# Mutating a minibinder against UPF0102 protein D6702_04340

The target was UPF0102 protein D6702_04340 from a Planctomycetota bacterium.

Target sequence: MRDPRSGRRAEAFVARWLADTGWRLLARNLRTPYGEIDLLAVDPGGELVVVEVKARHPLSWLREEDALRPRQRARLGRALEWAAARRRWQGAMRVDLAAVELEGGRPRALAWFEDVETPAE

Starting minibinder: MKLSKLGKELVDFIEKNKGGFIVSRNPPKYTAEDIEELKKDVEQMEDEKVREKLLKLLEEAKEKGNNYFVQMVAAPVAIKLYRMVKKNQ

The predicted pose of the binder on its target:
């Protein structure tokens, strides 16, 4: 069972990282008809990005269950399209995965996966 | 500890990116020689469980090719090396 505080700390860590690296954060925990978007942001190159945040301890970094499942990727893609439409977004868009490594419940490192591909099912 | 050239480059990359290791859509290619350099860095790790797991992943990377290495191996190796360097500061 995941500690809810770990998820909140991981999202806050990613949000600070976005600010530090030149992203523009548009929304956190955005509710959509297709579920919740953890972070919605524009990257430094001007692309609209849905960021799914996952908190990880060191030994679970490489587990297959840590990849986005096809249903979750599809949900996030629909949520992204919905958010883009509401903002009248005409540019490029993608879904990224931010894996935050925790030690003792505290974020220590970040692995960022651009344009995550999920196996088709 | 003394890191290989590649190991130091990976640690510097994380530091430059404010603690993030970025797996881009078009990752660089790593050679078998690169993998052997990283094995030498990983062999210096004190935690036996971490060392054994990462050495296994590096060996698997030789069989599965560059996309597997970048997505499944480079990030955890780089992050563990980064944390080792930070602990020794």
């Amino acid at each position: 069972m995941r500690d809810p505080r770990s998820g909140r700390r991981a999202e806050a860590f990613v949000a600070r990282w976005l600010a530090d690296t030149g992203w523009r954060l548009l929304a956190r925990n955005l509710r959509t008809p297709y579920g919740e978007i953890d972070l919605l942001a524009v990257d430094p190159g001007g692309e609209l990005v849905v960021v799914e945040v996952k908190a990880r301890h060191p030994l679970s970094w490489l587990r297959e269950e840590d990849a986005l499942r096809p249903r979750q990727r599809a949900r996030l893609g629909r949520a992204l399209e919905w958010a883009a439409a509401r903002r009248r977004w005409q540019g490029a868009m993608r879904v990224d995965l931010a894996a935050v490594e925790l030690e003792g419940g505290r974020p220590r490192a970040l692995a960022w996966f651009e344009d995550v591909e999920t196996p088709a099912e | 500890m003394k890191l290989s050239k590649l190991g130091k480059e990976l640690v510097d990359f994380i530091e430059k990116n404010k603690g993030g290791f970025i797996v881009s859509r078009n990752p660089p290619k790593y050679t078998a020689e690169d993998i052997e350099e990283l094995k030498k860095d990983v062999e210096q790790m004190e935690d036996e469980k971490v060392r054994e797991k990462l050495l296994k992943l590096l060996e698997e990377a030789k069989e599965k090719g560059n996309n597997y290495f970048v997505q499944m191996v480079a990030a955890p190796v780089a992050i563990k090396l980064y944390r080792m360097v930070k602990k020794n500061q």

All structures here, and every gain, loss or lack of change in binding, came from computation rather than measurement.

## Step 1: p.Pro76Tyr

With p.Pro76Tyr in the binder's fourth helix, computed binding went down sharply. The proline had only grazed target Leu62, and the tyrosine variant could not be placed on the target with confidence. A large aromatic ring may not have fitted in the space of the compact proline. The starting design was retained.

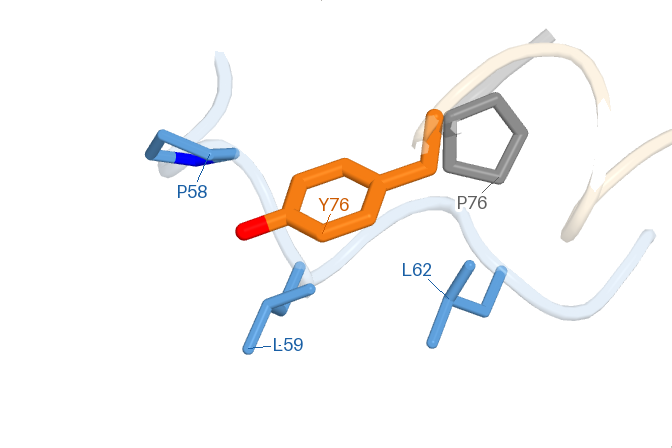
Binder p.Pro76Tyr near target Pro58, Leu59 and Leu62, with the old side chain in gray, the new one in orange and target residues in blue. In every panel, a dashed line is a polar contact in that particular model; the text counts only contacts that most of the models share.

## Step 2: p.Phe21Asn

The p.Phe21Asn mutation was predicted to weaken binding greatly and was dropped. Phe21, in the binder's strand, had formed backbone hydrogen bonds with target Leu110 and Trp112, whereas no reliable complex emerged with asparagine. Those bonds do not involve the side chain, so the damage was probably indirect: asparagine is small, polar and less suited to a strand.

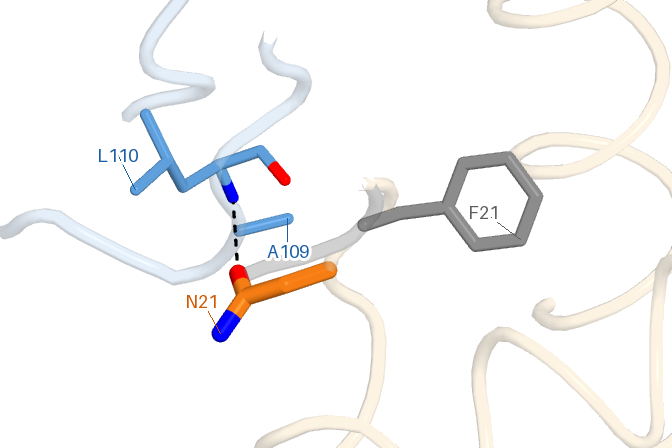
Binder p.Phe21Asn beside target Ala109 and Leu110.

## Step 3: p.Lys53Glu

Computed binding went up with p.Lys53Glu, a charge reversal in the binder's third helix. The lysine had brushed target Leu59 and Leu62, and the glutamate brushed only Leu59, which hardly explained a gain. Elsewhere, binder Lys87 formed a salt bridge with target Glu103, so the benefit may have been indirect. This became the best design so far.

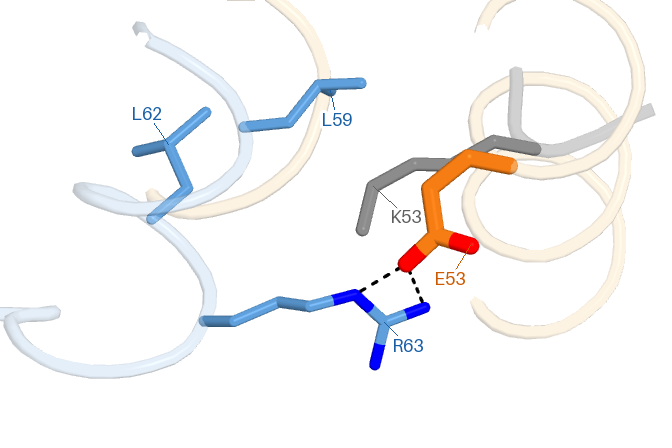
Binder p.Lys53Glu with target Leu59, Leu62 and Arg63.

## Step 4: p.Lys18Gly

In the loop before the binder's strand, p.Lys18Gly was predicted to weaken binding. The lysine had rested against target Thr21, while glycine only skimmed target Trp17. The backbone hydrogen bond from binder Gly19 to target Leu110 disappeared, as did the bridge from binder Lys87 to target Glu103. A run of three glycines may have left the loop too flexible, and Lys18 stayed.

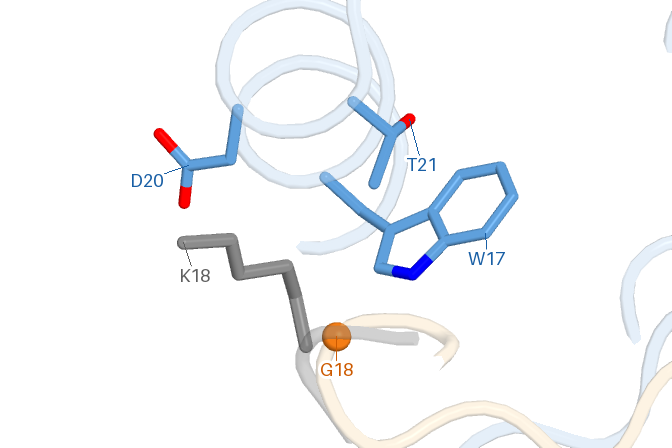
Binder p.Lys18Gly near target Trp17, Asp20 and Thr21.

## Step 5: p.Ile22Arg

Introducing p.Ile22Arg sent computed binding far down, leaving no dependable binding arrangement. From the binder's strand, the isoleucine had packed against target Trp17, Trp112 and Glu114. Arginine might in principle pair with that glutamate, but a long, charged side chain was probably a poor substitute for branched hydrocarbon against the tryptophans. It was discarded.

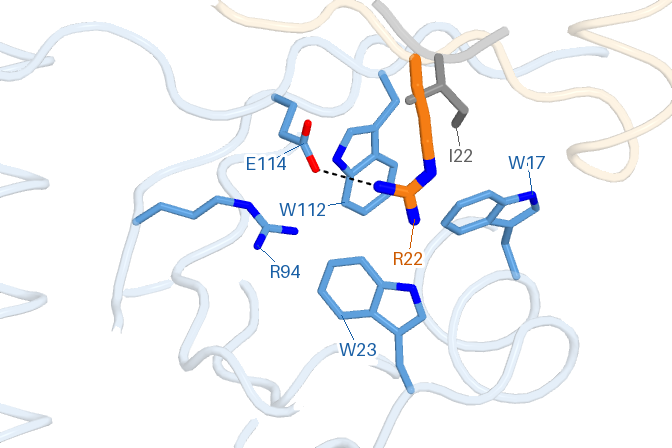
Binder p.Ile22Arg among target Trp17, Trp23, Arg94, Trp112 and Glu114.

## Step 6: p.Ala75Val

Computed binding held about steady with p.Ala75Val in the binder's fourth helix. Alanine had made glancing contact with target Ala111 and Phe113, and valine packed against target Trp61 and Phe113. The closer packing brought no net benefit, perhaps because valine is less comfortable in a helix. The design kept its alanine.

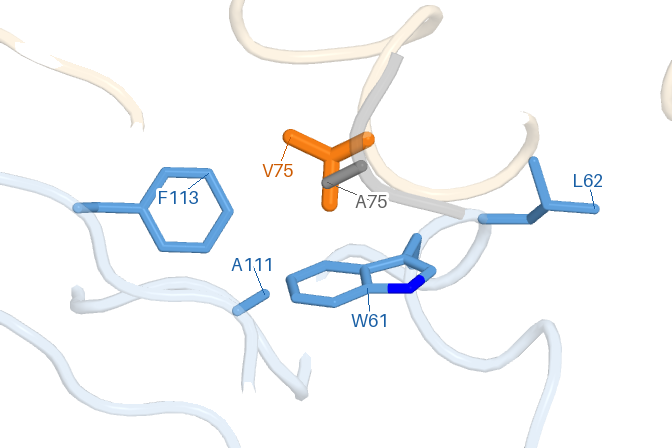
Binder p.Ala75Val facing target Trp61, Leu62, Ala111 and Phe113.

## Step 7: p.Arg25Tyr

The loop mutation p.Arg25Tyr, just past the binder's strand, was predicted to weaken binding severely. In the best design so far the arginine lay against target Asp115, and in the starting model it had formed salt bridges with target Glu47 and Glu114. With tyrosine, the binder's placement became uncertain. Losing a positive charge in this acidic neighborhood was a plausible cause, and Arg25 remained.

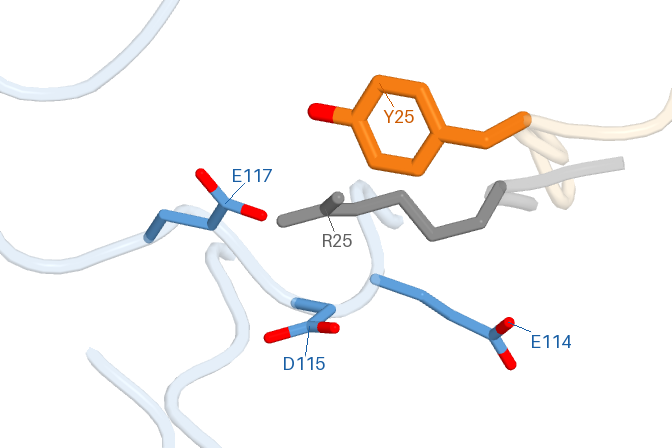
Binder p.Arg25Tyr, laid onto the earlier design's pose, near target Glu114, Asp115 and Glu117.

## Step 8: p.Ile22Ala

With p.Ile22Ala, computed binding fell steeply. The binder's isoleucine had lain against target Trp17, Trp112 and Glu114, and alanine, like arginine, gave no trustworthy complex. Since alanine adds no charge, the simplest reading of both results was that the site needed the hydrophobic bulk and shape of isoleucine, which was kept.

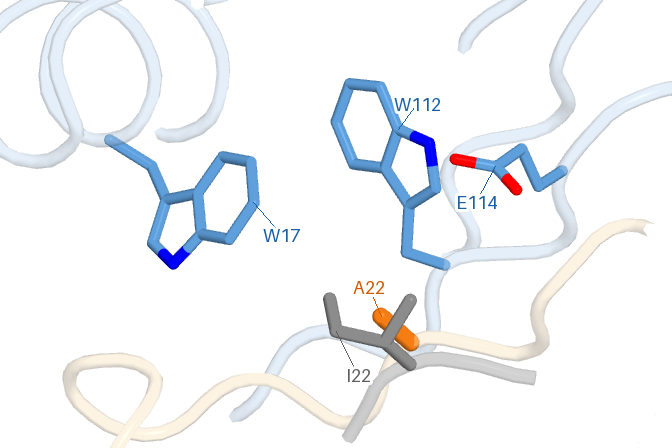
Binder p.Ile22Ala opposite target Trp17, Trp112 and Glu114.

## Step 9: p.Ile79Met

In the binder's fourth helix, p.Ile79Met brought computed binding down. Isoleucine had packed on target Ala109 and Ala111. Methionine kept those contacts and also reached target Trp61, Glu101 and Leu110, so the contacts alone did not explain the loss. The more rigid isoleucine may have fitted the small alanines better, and it stayed.

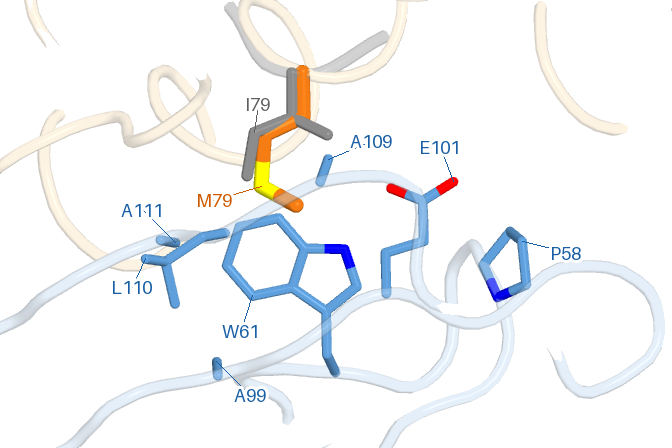
Binder p.Ile79Met with target Trp61, Glu101, Ala109, Leu110 and Ala111 among the surrounding residues.

## Step 10: p.Leu57Ile

The p.Leu57Ile mutation left computed binding essentially unchanged. Leucine, in the binder's third helix, had no persistent contact with the target, while isoleucine settled against target Leu62. Exchanging such similar hydrophobic side chains apparently mattered little here, and the mutation was not carried forward.

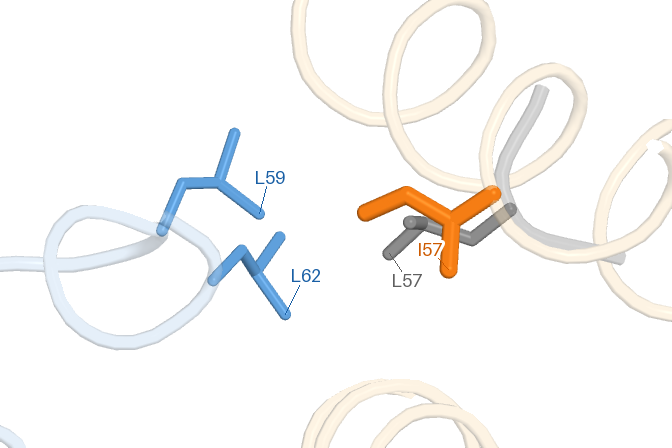
Binder p.Leu57Ile near target Leu59 and Leu62.

## Step 11: p.Gly20Ala

At the start of the binder's strand, p.Gly20Ala was predicted to strengthen binding. Glycine had scarcely reached target Trp17 and Leu110, whereas alanine packed against both. Its methyl group probably filled a small hydrophobic gap and may also have steadied the backbone. Although the bridge from binder Lys87 to target Glu103 was lost, Ala20 joined Glu53 in the best design so far.

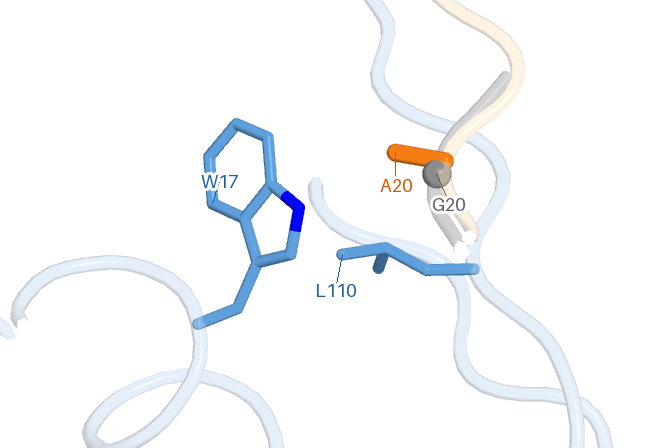
Binder p.Gly20Ala beside target Trp17 and Leu110.

## Step 12: p.Gly19Trp

Computed binding dropped a long way with p.Gly19Trp. The binder's loop glycine had lightly touched target Ala109 and Leu110. Tryptophan formed a backbone hydrogen bond with target Leu110, and binder Lys18 gained a hydrogen bond to target Trp17, so the contacts did not account for the drop. The loop may have depended on glycine's small size or backbone freedom, and Gly19 was retained.

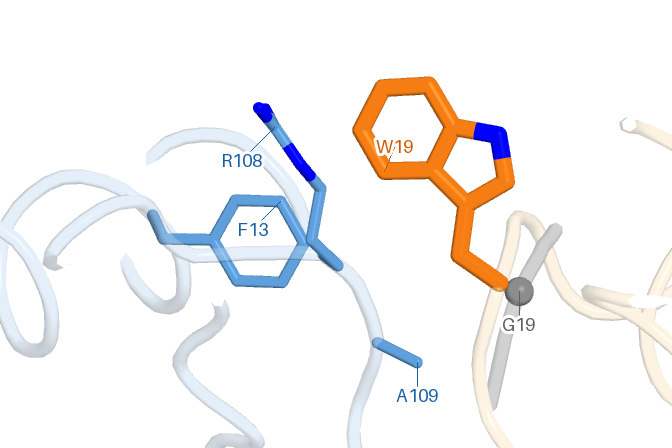
Binder p.Gly19Trp near target Phe13, Arg108 and Ala109.

## Step 13: p.Phe21Tyr

The p.Phe21Tyr mutation made no appreciable difference to computed binding. Tyrosine preserved the binder strand's backbone hydrogen bonds with target Leu110 and Trp112. Set beside the asparagine result, this suggested that a large aromatic side chain supported the strand, with or without a hydroxyl group. Phenylalanine stayed in place.

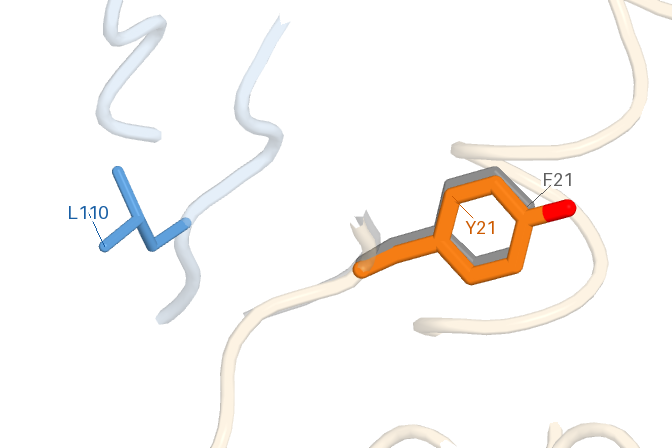
Binder p.Phe21Tyr next to target Leu110.

## Step 14: p.Met72Lys

Computed binding rose with p.Met72Lys in the binder's fourth helix. Methionine had packed against target Glu64, while lysine only grazed target Ala67. Binder Arg25 gained a hydrogen bond to the backbone of target Glu114, and binder Leu54 lost its packing on target Leu62. A positive charge may have suited the area around target Glu64, though no salt bridge appeared and the cause remained uncertain. Lys72 was added to the best design so far.

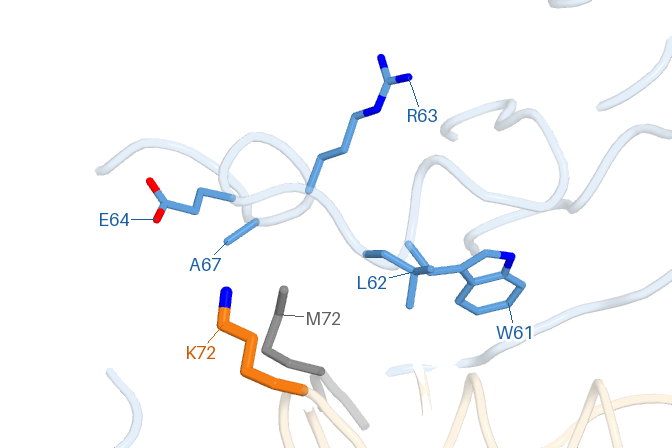
Binder p.Met72Lys with target Trp61, Leu62, Arg63, Glu64 and Ala67.

## Step 15: p.Ala20Val

The p.Ala20Val mutation was predicted to weaken binding. Like the binder's alanine, valine packed on target Trp17 and Leu110, so no change of partners explained the result. A gap that suited a methyl group may have been too tight for a branched side chain. Ala20 was kept.

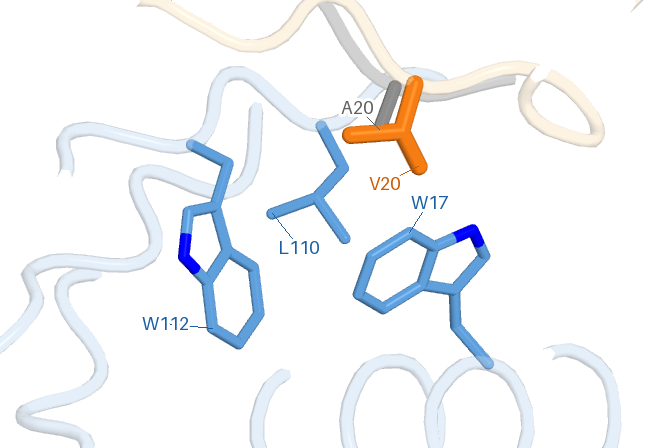
Binder p.Ala20Val facing target Trp17, Leu110 and Trp112.

## Step 16: p.Ala20Met

With p.Ala20Met, computed binding went down heavily. Methionine also packed on target Trp17 and Leu110, but binder Arg83 lost its salt bridge with target Glu101, perhaps because the extra bulk shifted the binder. The series pointed to a narrow size preference, with glycine too small and valine and methionine too large. Alanine again stayed.

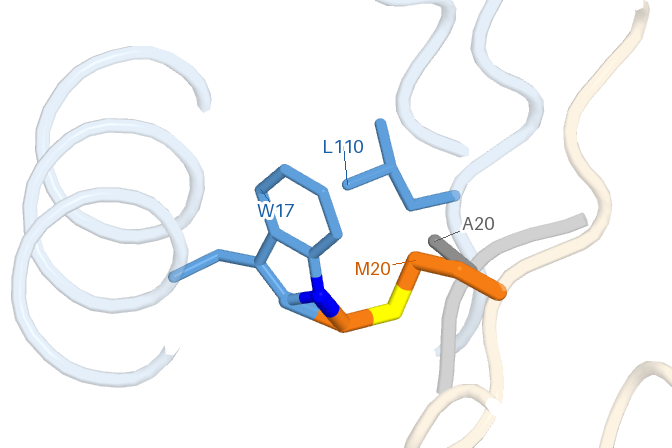
Binder p.Ala20Met against target Trp17 and Leu110.

## Step 17: p.Leu54Val

Computed binding was much the same after p.Leu54Val in the binder's third helix. Leucine and valine each made only faint contact with target Leu62, so shortening the side chain probably gave up little at the interface. The mutation was not adopted.

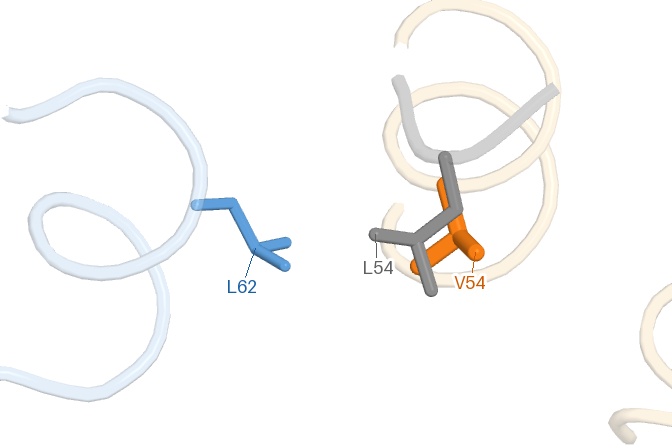
Binder p.Leu54Val near target Leu62.

## Step 18: p.Arg83Leu

In the binder's fourth helix, p.Arg83Leu was predicted to strengthen binding and was carried forward. Arginine had formed salt bridges with target Glu101 and Glu103 but also lay against the like-charged target Arg108. Leucine packed on target Glu103 and Arg108, presumably along their hydrocarbon portions, and relief from repulsion may have outweighed the lost bridges.

Other contacts shifted too. Binder Lys18, Glu53 and Ile79 gained packing on target Asp20, Leu59 and Glu101, respectively, while binder Arg25 lost its hydrogen bond to target Glu114.

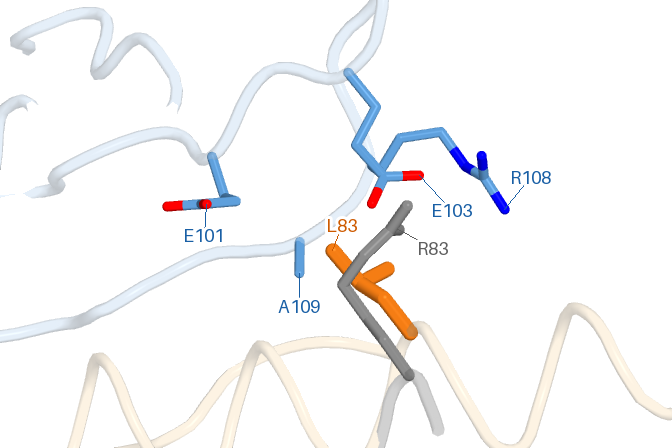
Binder p.Arg83Leu among target Glu101, Glu103, Arg108 and Ala109.

## Step 19: p.Ala61Ile

The p.Ala61Ile mutation brought computed binding down and was set aside. Neither side chain at this position in the binder's third helix made lasting contact with the target, so the interface offered no explanation. Isoleucine may have disturbed the helix or its packing within the binder.

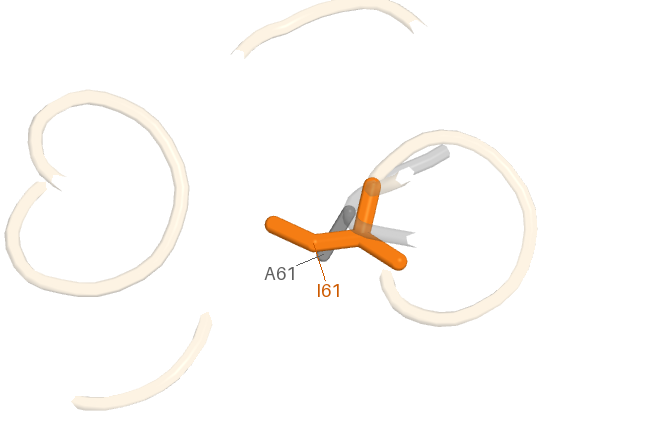
Binder p.Ala61Ile, with no target residue close enough to be drawn.

## The final design

The best design overall came from step 18 and carried p.Gly20Ala/p.Lys53Glu/p.Met72Lys/p.Arg83Leu. It was predicted to bind far more strongly than the starting design, with a confidently modelled interface.

Final sequence: MKLSKLGKELVDFIEKNKGAFIVSRNPPKYTAEDIEELKKDVEQMEDEKVREELLKLLEEAKEKGNNYFVQKVAAPVAIKLYLMVKKNQ

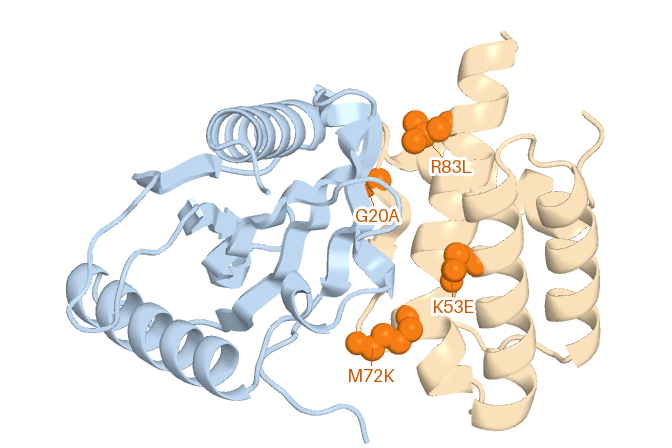
The whole final complex, with the target in pale blue, the binder in pale orange and the side chains that differ from the start as orange spheres.

## What this target wants from a binder

The predictions favored a binder strand paired with the target's own, with binder Gly19, Phe21 and Val23 making backbone hydrogen bonds along target Leu110, Trp112 and Glu114. On the binder, this segment did best with alanine at 20 against target Trp17 and Leu110, an aromatic ring at 21, and isoleucine at 22 against target Trp17 and Trp112. In the flanking loops, the models preferred binder Lys18, Gly19 and Arg25, the last ending up in a salt bridge with target Glu47.

The binder's fourth helix supplied the other main surface. There the predictions favored compact Pro76, finally against target Trp61, along with Ile79 over target Ala109 and Ala111, and neutral Leu83 beside target Arg108. Binder Lys80 and Lys87 bridged to target Glu101 and Glu103, though neither was mutated to test its importance. Binder Glu53 and Lys72 were also preferred, for less clear reasons, while modest hydrophobic swaps at binder positions 54, 57 and 75 were tolerated.

The computed results argued against large side chains at binder positions 19 and 76, anything bigger than alanine at 20, and loss of the ring at 21, the isoleucine at 22 or the arginine at 25. They also disfavored glycine at 18, methionine at 79 and isoleucine at 61. Extra contacts alone did not reliably raise predicted binding, and a close fit in size and charge appeared to matter more.